Target, ferredoxin from Lactococcus lactis: MIEIRLFNPYIDITYRTEDFPIERYYQFLDNFRKGNEEIISFRPTYEEIRGSDANSKMPEIITICPKHWAKISVTELEGSGDE

Starting design, a 92-residue minibinder: SRERRAEIRDGKRTIRRLVDEAERTGDEDLALAAIALLLRLMAYADEEEEDPHTIEYTPEQERENAESLARDMSLEERLEMLRSALDRIPAN

Folding the sequences together gives this model.
Amino acid sequence: MIEIRLFNPYIDITYRTEDFPIERYYQFLDNFRKGNEEIISFRPTYEEIRGSDANSKMPEIITICPKHWAKISVTELEGSGDE
Amino acid sequence: SRERRAEIRDGKRTIRRLVDEAERTGDEDLALAAIALLLRLMAYADEEEEDPHTIEYTPEQERENAESLARDMSLEERLEMLRSALDRIPAN
């Protein structure tokens, strides 16, 4: 399982997902460094928006464009494995 | 650390000076440069020091990110975003 945190001046979001292995993220980073503008897509199992109440349903698929964010960080969490 | 907090404080002061100058002169490109510095400062001020898997932007990419965020914003909207975001960065 991985956790993805991203923020810009307007929003600070944390996602968790089980369908996006950390190795695929490593490939994304490598492509990003080469100037290949790719997007990150996954099916979230958790969504938290800092400072917001939970007034919307969690989306089935999340797509992240790197250009829109001040920071995007990814952490591998224990408990990954069993899906 | 004390030195990291001083750097955040210095960065906030630098950006605030750019905001004031952009307002005084009507310089939209200066406001855009301030936004690029704001994004860098926000990432730096985040208390989680270093994730080994954080996306690292080049200075050119930081400028592109600022342009993307500011694309449909007037000068006044850019200045308002800058001031609001600066107030939320913790470093007095």

All structures here are computer models, and every effect on binding is a computed estimate that has not been tested by experiment.

## Design 1: methionine 73 to phenylalanine

The first substitution was methionine 73 to phenylalanine, in a binder loop. In the parent sequence, here the starting design, Met73 made only marginal contact with the target's Tyr10.

The change was computed to be strongly unfavorable, and the parent sequence was kept. The model did not place the variant reliably against the target, so no new contacts can be described. Losing so slight a contact does not explain so large a penalty. The rigid aromatic ring may have been poorly tolerated here, but that is only an inference.

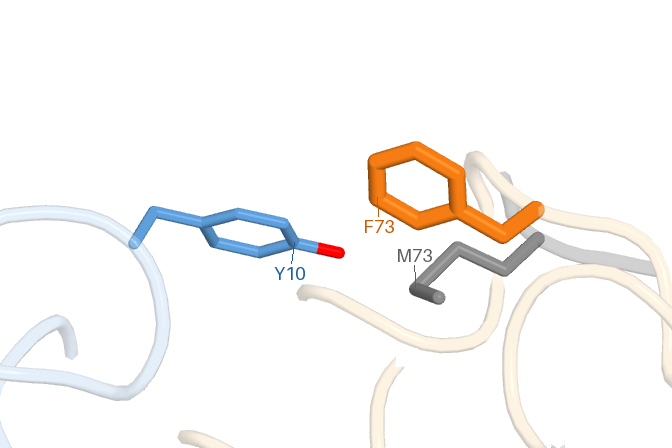
Close-up of methionine 73 to phenylalanine, with the variant laid onto the earlier design's pose; the old side chain is gray, the new one orange and the target's Tyr10 blue. In every panel, a dashed line is a polar contact in that particular model; some don't hold up in repeat predictions, and the text doesn't count them.

## Design 2: methionine 42 to alanine

Met42 sits on the binder's second helix. In the parent sequence its long, nonpolar side chain lay against three neighboring target residues, Phe7, Asn8 and Pro9. The substitution was methionine 42 to alanine, which removes most of that side chain.

A strongly unfavorable effect was computed, and the parent sequence stayed as it was. No dependable arrangement of the complex came out of the model. The likely reason is size: alanine is too short to cover the surface that methionine had covered.

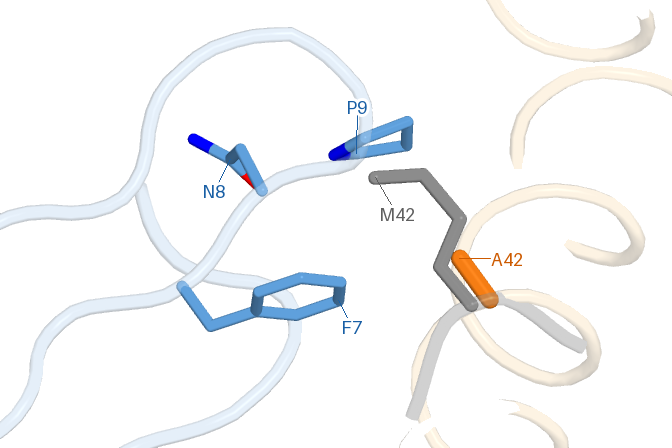
Close-up of methionine 42 to alanine, with the target's Phe7, Asn8 and Pro9.

## Design 3: leucine 69 to isoleucine

On the third helix, leucine 69 to isoleucine kept the side chain nonpolar and the same size, but moved its branch point closer to the backbone. Leu69 had rested against the target's Asn8 and Pro9.

This substitution was computed to be favorable, and it was carried forward into the parent sequence. In the new model Ile69 touched the target's His68 instead, while the binder's Thr54 gained a contact with Ser73. Contacts moved more than they multiplied, so they explain the gain only in part. The altered shape of the side chain may suit this spot better.

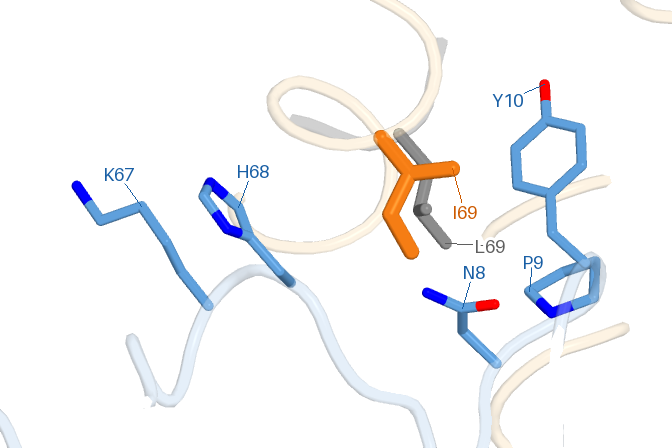
Close-up of leucine 69 to isoleucine, with the target's Asn8, Pro9, Tyr10, Lys67 and His68.

## Design 4: asparagine 65 to aspartate

Asn65, also on the third helix, had two roles in the parent sequence: it lay against the target's Lys67, and its side chain formed a hydrogen bond to the backbone of Trp69. The substitution, asparagine 65 to aspartate, kept the size almost unchanged and added a negative charge.

It was computed to be strongly unfavorable, and the parent sequence was retained. The variant had no reliable placement. A negative charge near a lysine might have been expected to help, so the more probable problem is that the charged group could not replace the neutral amide in its hydrogen bond.

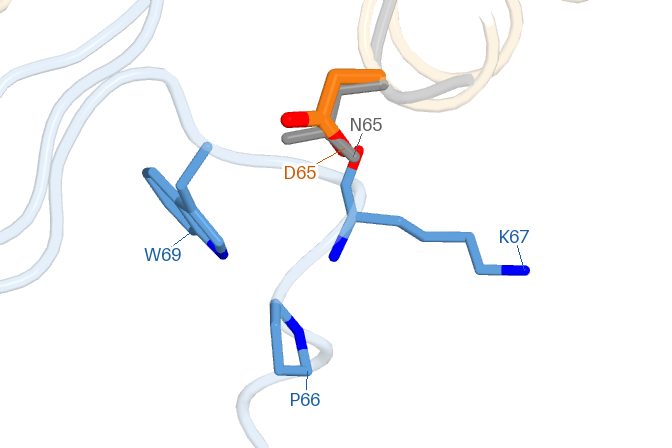
Close-up of asparagine 65 to aspartate, with the variant laid onto the earlier design's pose and the target's Pro66, Lys67 and Trp69.

## Design 5: glutamate 3 to arginine

Glutamate 3 to arginine reversed a charge near the start of the first helix. Glu3 had no lasting contact with the target in the parent sequence.

The effect was computed to be neutral, and the parent sequence went on unchanged. Arg3 found no stable partner on the target either. The one recorded difference lay elsewhere, where Thr54 lost its contact with the target's Ser73. A site this detached from the interface probably has little direct influence, even when its charge is reversed.

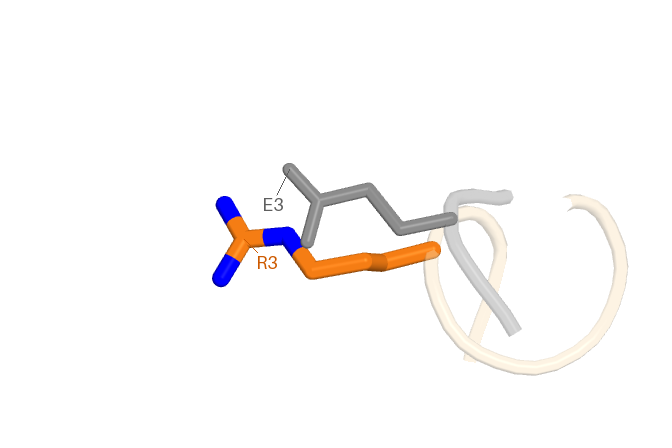
Close-up of glutamate 3 to arginine, with no target residue close enough to be drawn.

## Design 6: leucine 38 to tyrosine

Leu38, on the second helix, pressed against the target's Pro9 in the parent sequence. Leucine 38 to tyrosine put a larger aromatic side chain with a polar hydroxyl in its place.

Computed to be strongly unfavorable, the substitution was not carried forward, and the model gave no trustworthy view of how the variant might sit. Aromatic rings often pair well with proline, so the chemistry alone did not rule tyrosine out. Its extra bulk is the likelier difficulty.

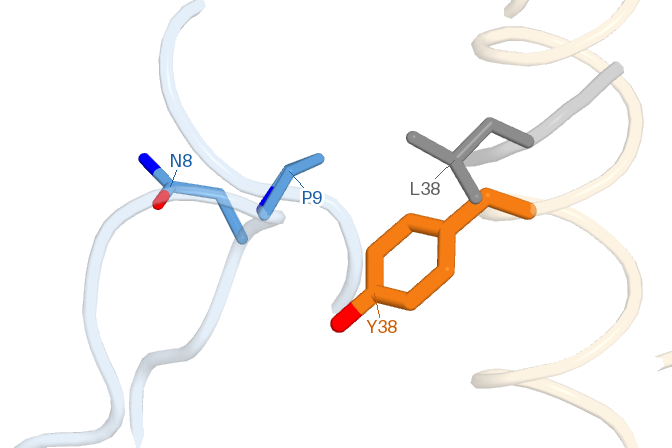
Close-up of leucine 38 to tyrosine, with the target's Asn8 and Pro9.

## Design 7: leucine 39 to valine

Next to it on the same helix, Leu39 touched both Pro9 and Ala70 of the target. Leucine 39 to valine was a small cut, leaving the side chain nonpolar but one carbon shorter.

Even so, the result was computed to be strongly unfavorable, and the parent sequence remained in place. The variant's position against the target could not be modeled with confidence. Since polarity did not change, the shorter side chain probably filled the space beside Pro9 and Ala70 less well.

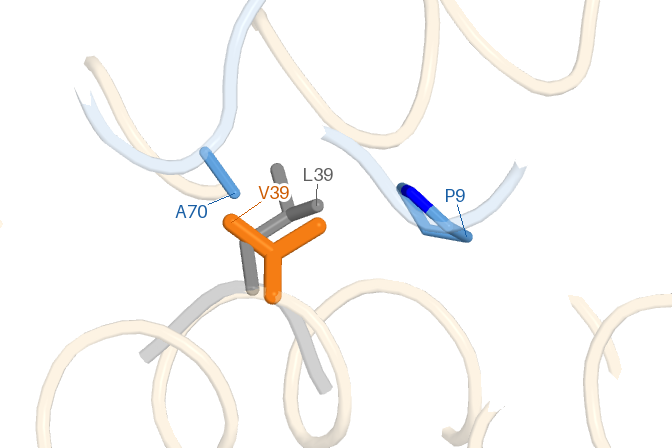
Close-up of leucine 39 to valine, with the target's Pro9 and Ala70.

## Design 8: aspartate 46 to glutamine

Asp46, in a binder loop, faced a positively charged part of the target. In the parent sequence it formed salt bridges with Arg5 and Lys71 and also lay against Phe7 and Lys71. Aspartate 46 to glutamine replaced its negative charge with a longer, neutral side chain.

The substitution was computed to be unfavorable, and the parent sequence was kept. Gln46 held a hydrogen bond to Arg5 and its contact with Phe7, but lost Lys71 altogether. Nearby, Thr54 exchanged its packing against Ser73 for a hydrogen bond to the same residue. The loss of negative charge between two positive residues is the likely cause.

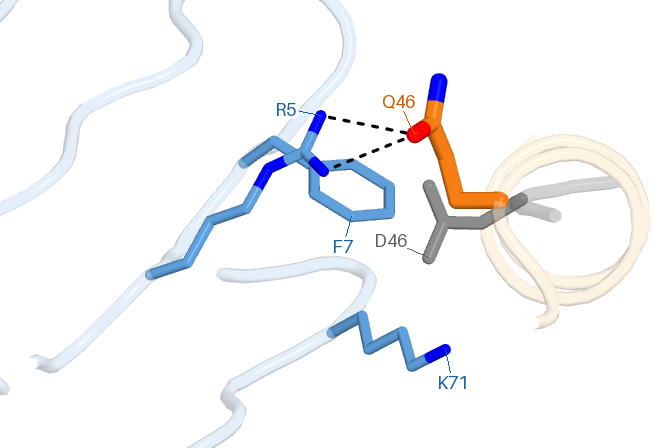
Close-up of aspartate 46 to glutamine, with the target's Arg5, Phe7 and Lys71.

## Design 9: leucine 39 to tyrosine

Position 39 was changed again, this time from leucine to tyrosine. The parent sequence still had Leu39 against the target's Pro9 and Ala70, and the new side chain was both larger and more polar.

Once more the effect was computed to be strongly unfavorable, so leucine stayed. No settled pose was available to show what Tyr39 might touch. The ring was probably too large for the space that leucine occupied beside these two small residues.

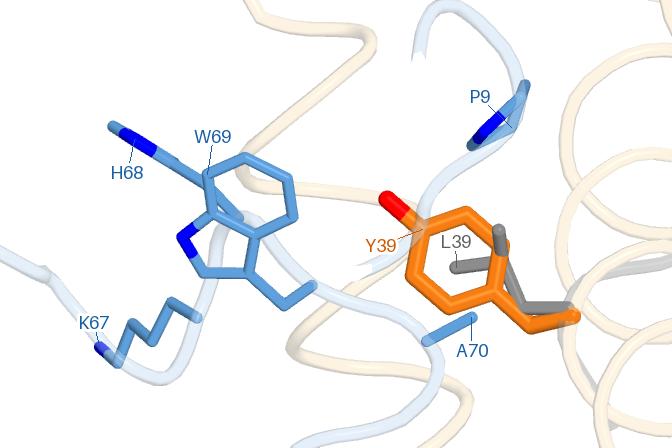
Close-up of leucine 39 to tyrosine, with the target's Pro9, Lys67, His68, Trp69 and Ala70.

## Design 10: serine 68 to alanine

Ser68, on the third helix, lay against the target's Lys67 and formed a hydrogen bond to His68. Serine 68 to alanine removed the hydroxyl and left a side chain of similar size.

This was computed to be neutral, and the parent sequence was not altered. Ala68 kept the contact with Lys67, while the hydrogen bond to His68 was gone. By this estimate, that bond contributes little to binding.

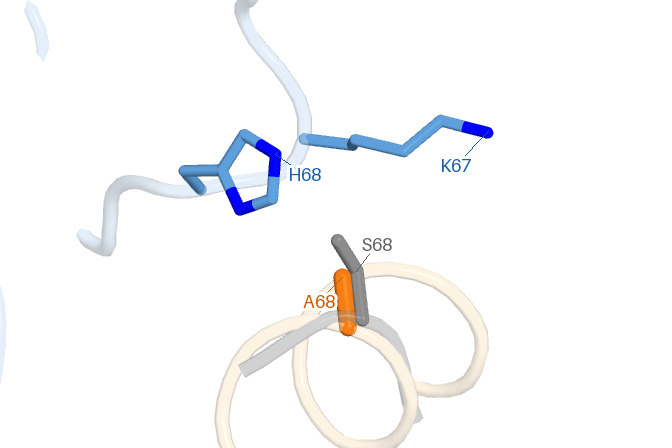
Close-up of serine 68 to alanine, with the target's Lys67 and His68.

## Design 11: alanine 85 to asparagine

Ala85, on the fourth helix, made a small contact with the target's Pro9. Alanine 85 to asparagine enlarged the side chain and gave it a polar amide.

Binding was computed to be about the same, and the parent sequence was retained. Asn85 still touched Pro9 and added a hydrogen bond to that residue's backbone. Elsewhere, the binder's Asp51 gained a salt bridge with Lys71 and Ile69 gained a contact with Pro9, but Leu38 lost its own contact with Pro9. That loss may have offset the gains.

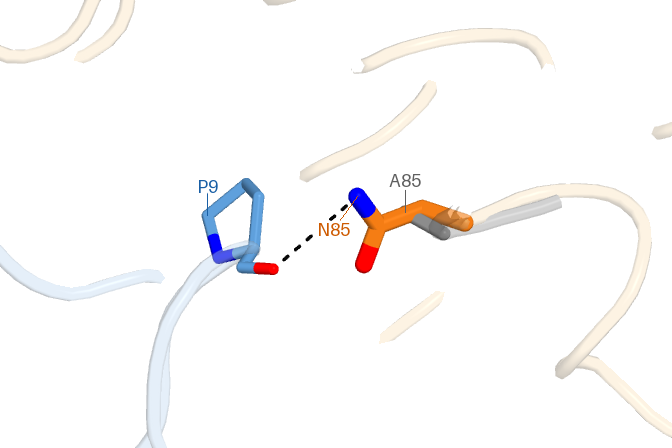
Close-up of alanine 85 to asparagine, with the target's Pro9.

## Design 12: serine 68 to aspartate

Serine 68 was then replaced by aspartate, which is larger and negatively charged. In the parent sequence Ser68 still lay against the target's Lys67 and hydrogen-bonded to His68.

The change was computed to be unfavorable and was not carried forward. Asp68 kept the bond to His68 but no longer touched Lys67, and no salt bridge with that lysine appeared. The neighboring Asn65 also lost its hydrogen bond to the backbone of Trp69. That disturbance is a plausible reason for the penalty.

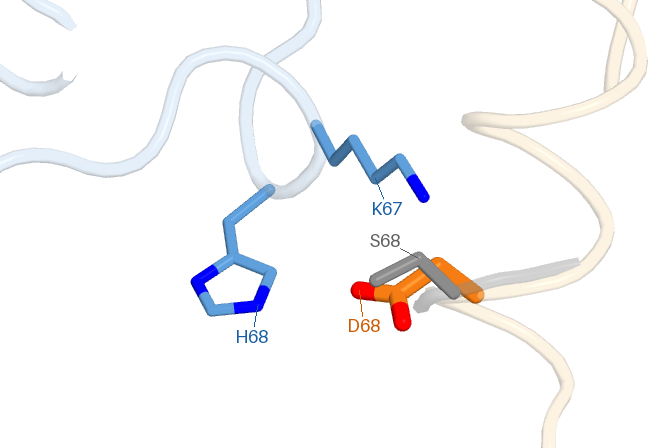
Close-up of serine 68 to aspartate, with the target's Lys67 and His68.

## Design 13: alanine 70 to threonine

Alanine 70 to threonine added a slightly larger, partly polar side chain to the third helix. Ala70 of the binder, not to be confused with the target's Ala70, had no lasting contact with the target.

The substitution was computed to be favorable, and threonine joined the parent sequence. Thr70 itself did not reach the target, but the adjacent Ile69 gained a contact with Tyr10. Any benefit therefore seems indirect, and the contacts give only a partial explanation.

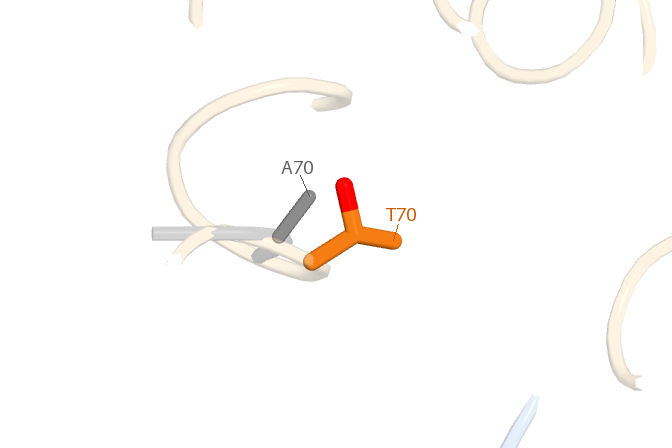
Close-up of alanine 70 to threonine, with no target residue close enough to be drawn.

## Design 14: asparagine 65 to leucine

At position 65, asparagine to leucine exchanged an amide for a nonpolar side chain of similar size. Asn65 was still touching the target's Lys67 and hydrogen-bonding to the backbone of Trp69.

A strongly unfavorable effect was computed, and asparagine was kept. The variant could not be placed reliably. Leucine's side chain cannot form a hydrogen bond, so losing the link to Trp69 is a likely contributor.

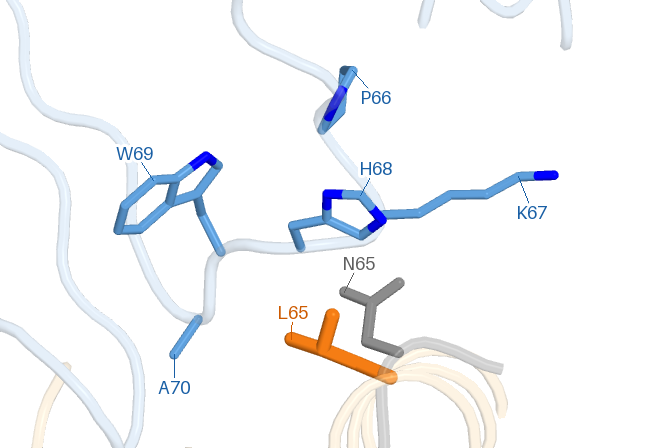
Close-up of asparagine 65 to leucine, with the target's Pro66, Lys67, His68, Trp69 and Ala70.

## Design 15: methionine 73 to lysine

Methionine 73 to lysine returned to the loop position from the first design. Met73 now lay against the target's Tyr10, and the replacement was another long, unbranched side chain, this one positively charged.

It was computed to be favorable and became part of the parent sequence. Lys73 kept the contact with Tyr10, and Ile69 gained one with Asn8. No new salt bridge was seen, so the contacts do not show what the charge contributes. The similar length of the two side chains may explain why the contact with Tyr10 survived.

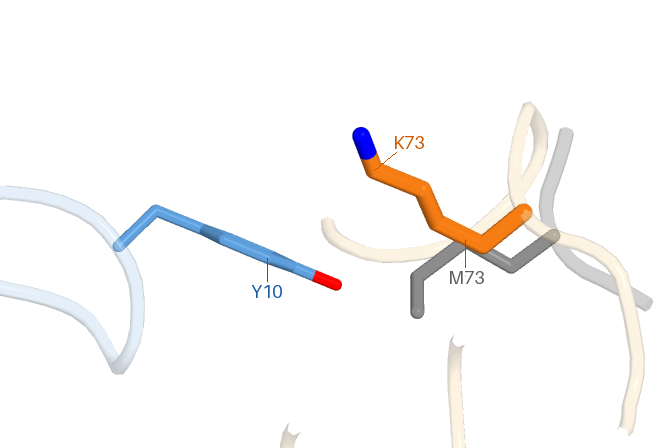
Close-up of methionine 73 to lysine, with the target's Tyr10.

## Design 16: asparagine 65 to tyrosine

Asparagine 65 to tyrosine brought in a much larger side chain that still carried a polar group. As before, Asn65 contacted the target's Lys67 and bonded to the backbone of Trp69.

The outcome was computed to be strongly unfavorable, leaving the parent sequence unchanged, and the model offered no dependable contacts for Tyr65. A hydroxyl at the end of a bulky ring is probably a poor stand-in for a compact amide.

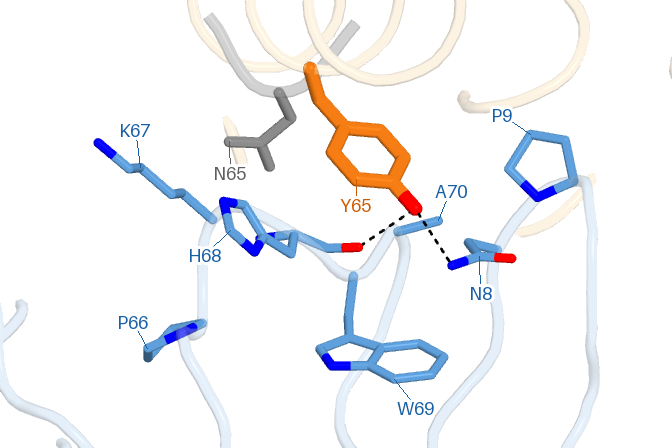
Close-up of asparagine 65 to tyrosine, with the target's Asn8, Pro9, Pro66, Lys67, His68, Trp69 and Ala70.

## Design 17: leucine 39 to tryptophan

Leucine 39 to tryptophan tested the largest natural side chain at a position where leucine touched the target's Pro9 and Ala70.

It too was computed to be strongly unfavorable, and leucine was retained. Again the pose was too uncertain to interpret. Tryptophan is far larger than leucine, so crowding is the simplest inference.

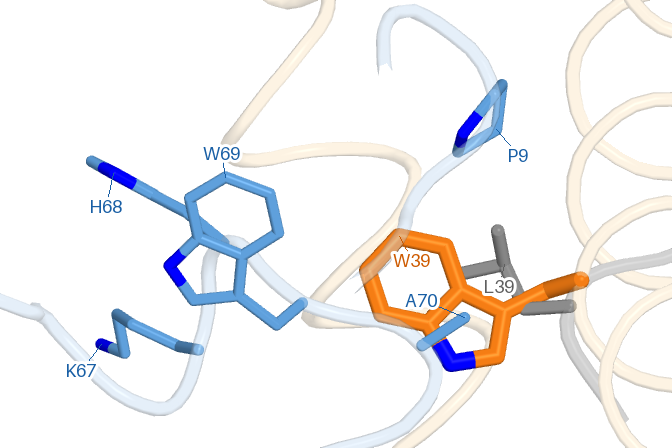
Close-up of leucine 39 to tryptophan, with the target's Pro9, Lys67, His68, Trp69 and Ala70.

## Design 18: threonine 54 to glutamine

In the loop after the second helix, Thr54 rested against the target's Lys71. Threonine 54 to glutamine lengthened the side chain and kept it polar and uncharged.

The effect was computed to be neutral, and the parent sequence stood. Gln54 touched Ser73 rather than Lys71. One modest contact replaced another, which fits the lack of any clear change.

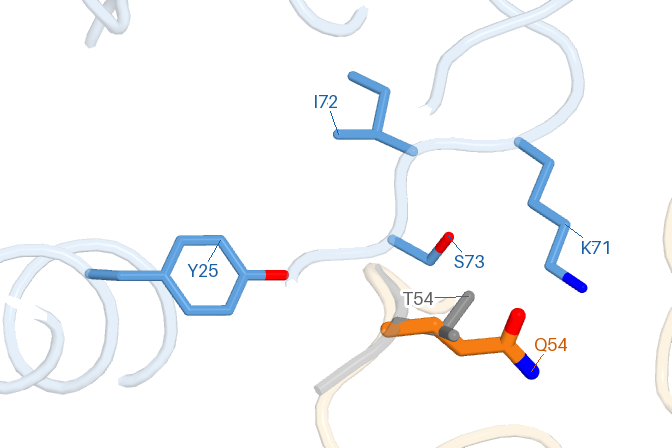
Close-up of threonine 54 to glutamine, with the target's Tyr25, Lys71, Ile72 and Ser73.

## Design 19: histidine 53 to isoleucine

His53, in the same loop, touched the target's Tyr25, Tyr26 and Val74. Its backbone formed a hydrogen bond to Tyr25, and its side chain formed another to Tyr26. Histidine 53 to isoleucine replaced a polar aromatic ring with a nonpolar side chain.

Binding was computed to be essentially unchanged, and histidine remained. Ile53 kept the backbone bond to Tyr25 and its contacts with both tyrosines, added one with Ile22, and gained a hydrogen bond between its backbone and that of Val74. The side-chain bond to Tyr26 was lost. The added nonpolar contact may have made up for it.

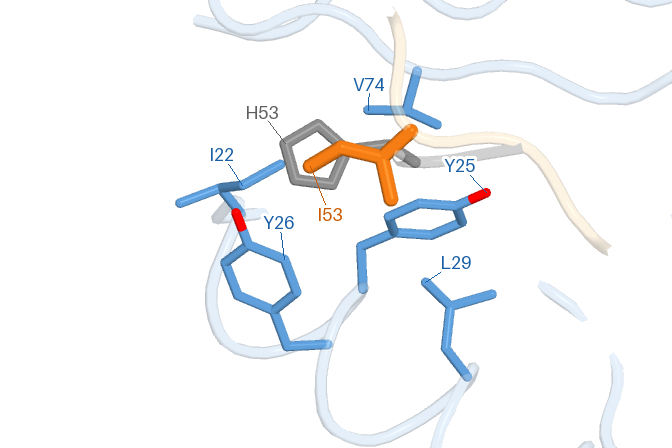
Close-up of histidine 53 to isoleucine, with the target's Ile22, Tyr25, Tyr26, Leu29 and Val74.

## The best design

The best design carried three substitutions: leucine 69 to isoleucine, alanine 70 to threonine and methionine 73 to lysine. Together they were computed to be strongly favorable relative to the starting design.

Final sequence: SRERRAEIRDGKRTIRRLVDEAERTGDEDLALAAIALLLRLMAYADEEEEDPHTIEYTPEQERENAESITRDKSLEERLEMLRSALDRIPAN

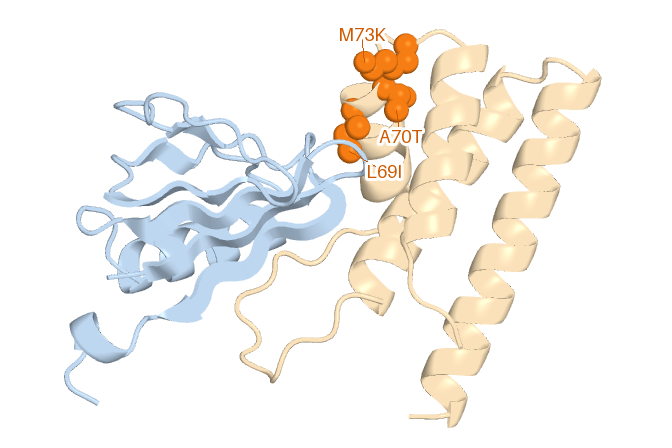
The whole final complex, with the target in pale blue, the binder in pale orange and the side chains that differ from the start shown as orange spheres.

## What this target wants from a binder

The predictions favor a nonpolar surface on the second helix facing the target's Phe7, Asn8, Pro9 and Ala70. Leucine is preferred at position 39, where both a shorter side chain and two larger aromatic ones were computed to be strongly unfavorable. Position 42 needs more length than alanine offers, and tyrosine should be avoided at position 38.

Position 65 calls for asparagine, whose compact amide reaches Lys67 and the backbone of Trp69. Charged, nonpolar and bulky aromatic replacements all fared badly there. At position 46, a negative charge suits the target's Arg5 and Lys71, and a neutral glutamine was predicted to be weaker.

Isoleucine is favored at position 69, near Asn8, Tyr10, His68 and Trp69. Threonine at 70 and lysine at 73 were also favorable, though the contacts explain neither fully. Phenylalanine at 73 is best avoided.

Other positions look more tolerant. Alanine served as well as serine at 68, but aspartate did not. Single replacements at 3, 53, 54 and 85 changed little. Ile55 and Tyr57 also touch the target, at Phe32 among other residues, but neither was varied, so their importance remains open.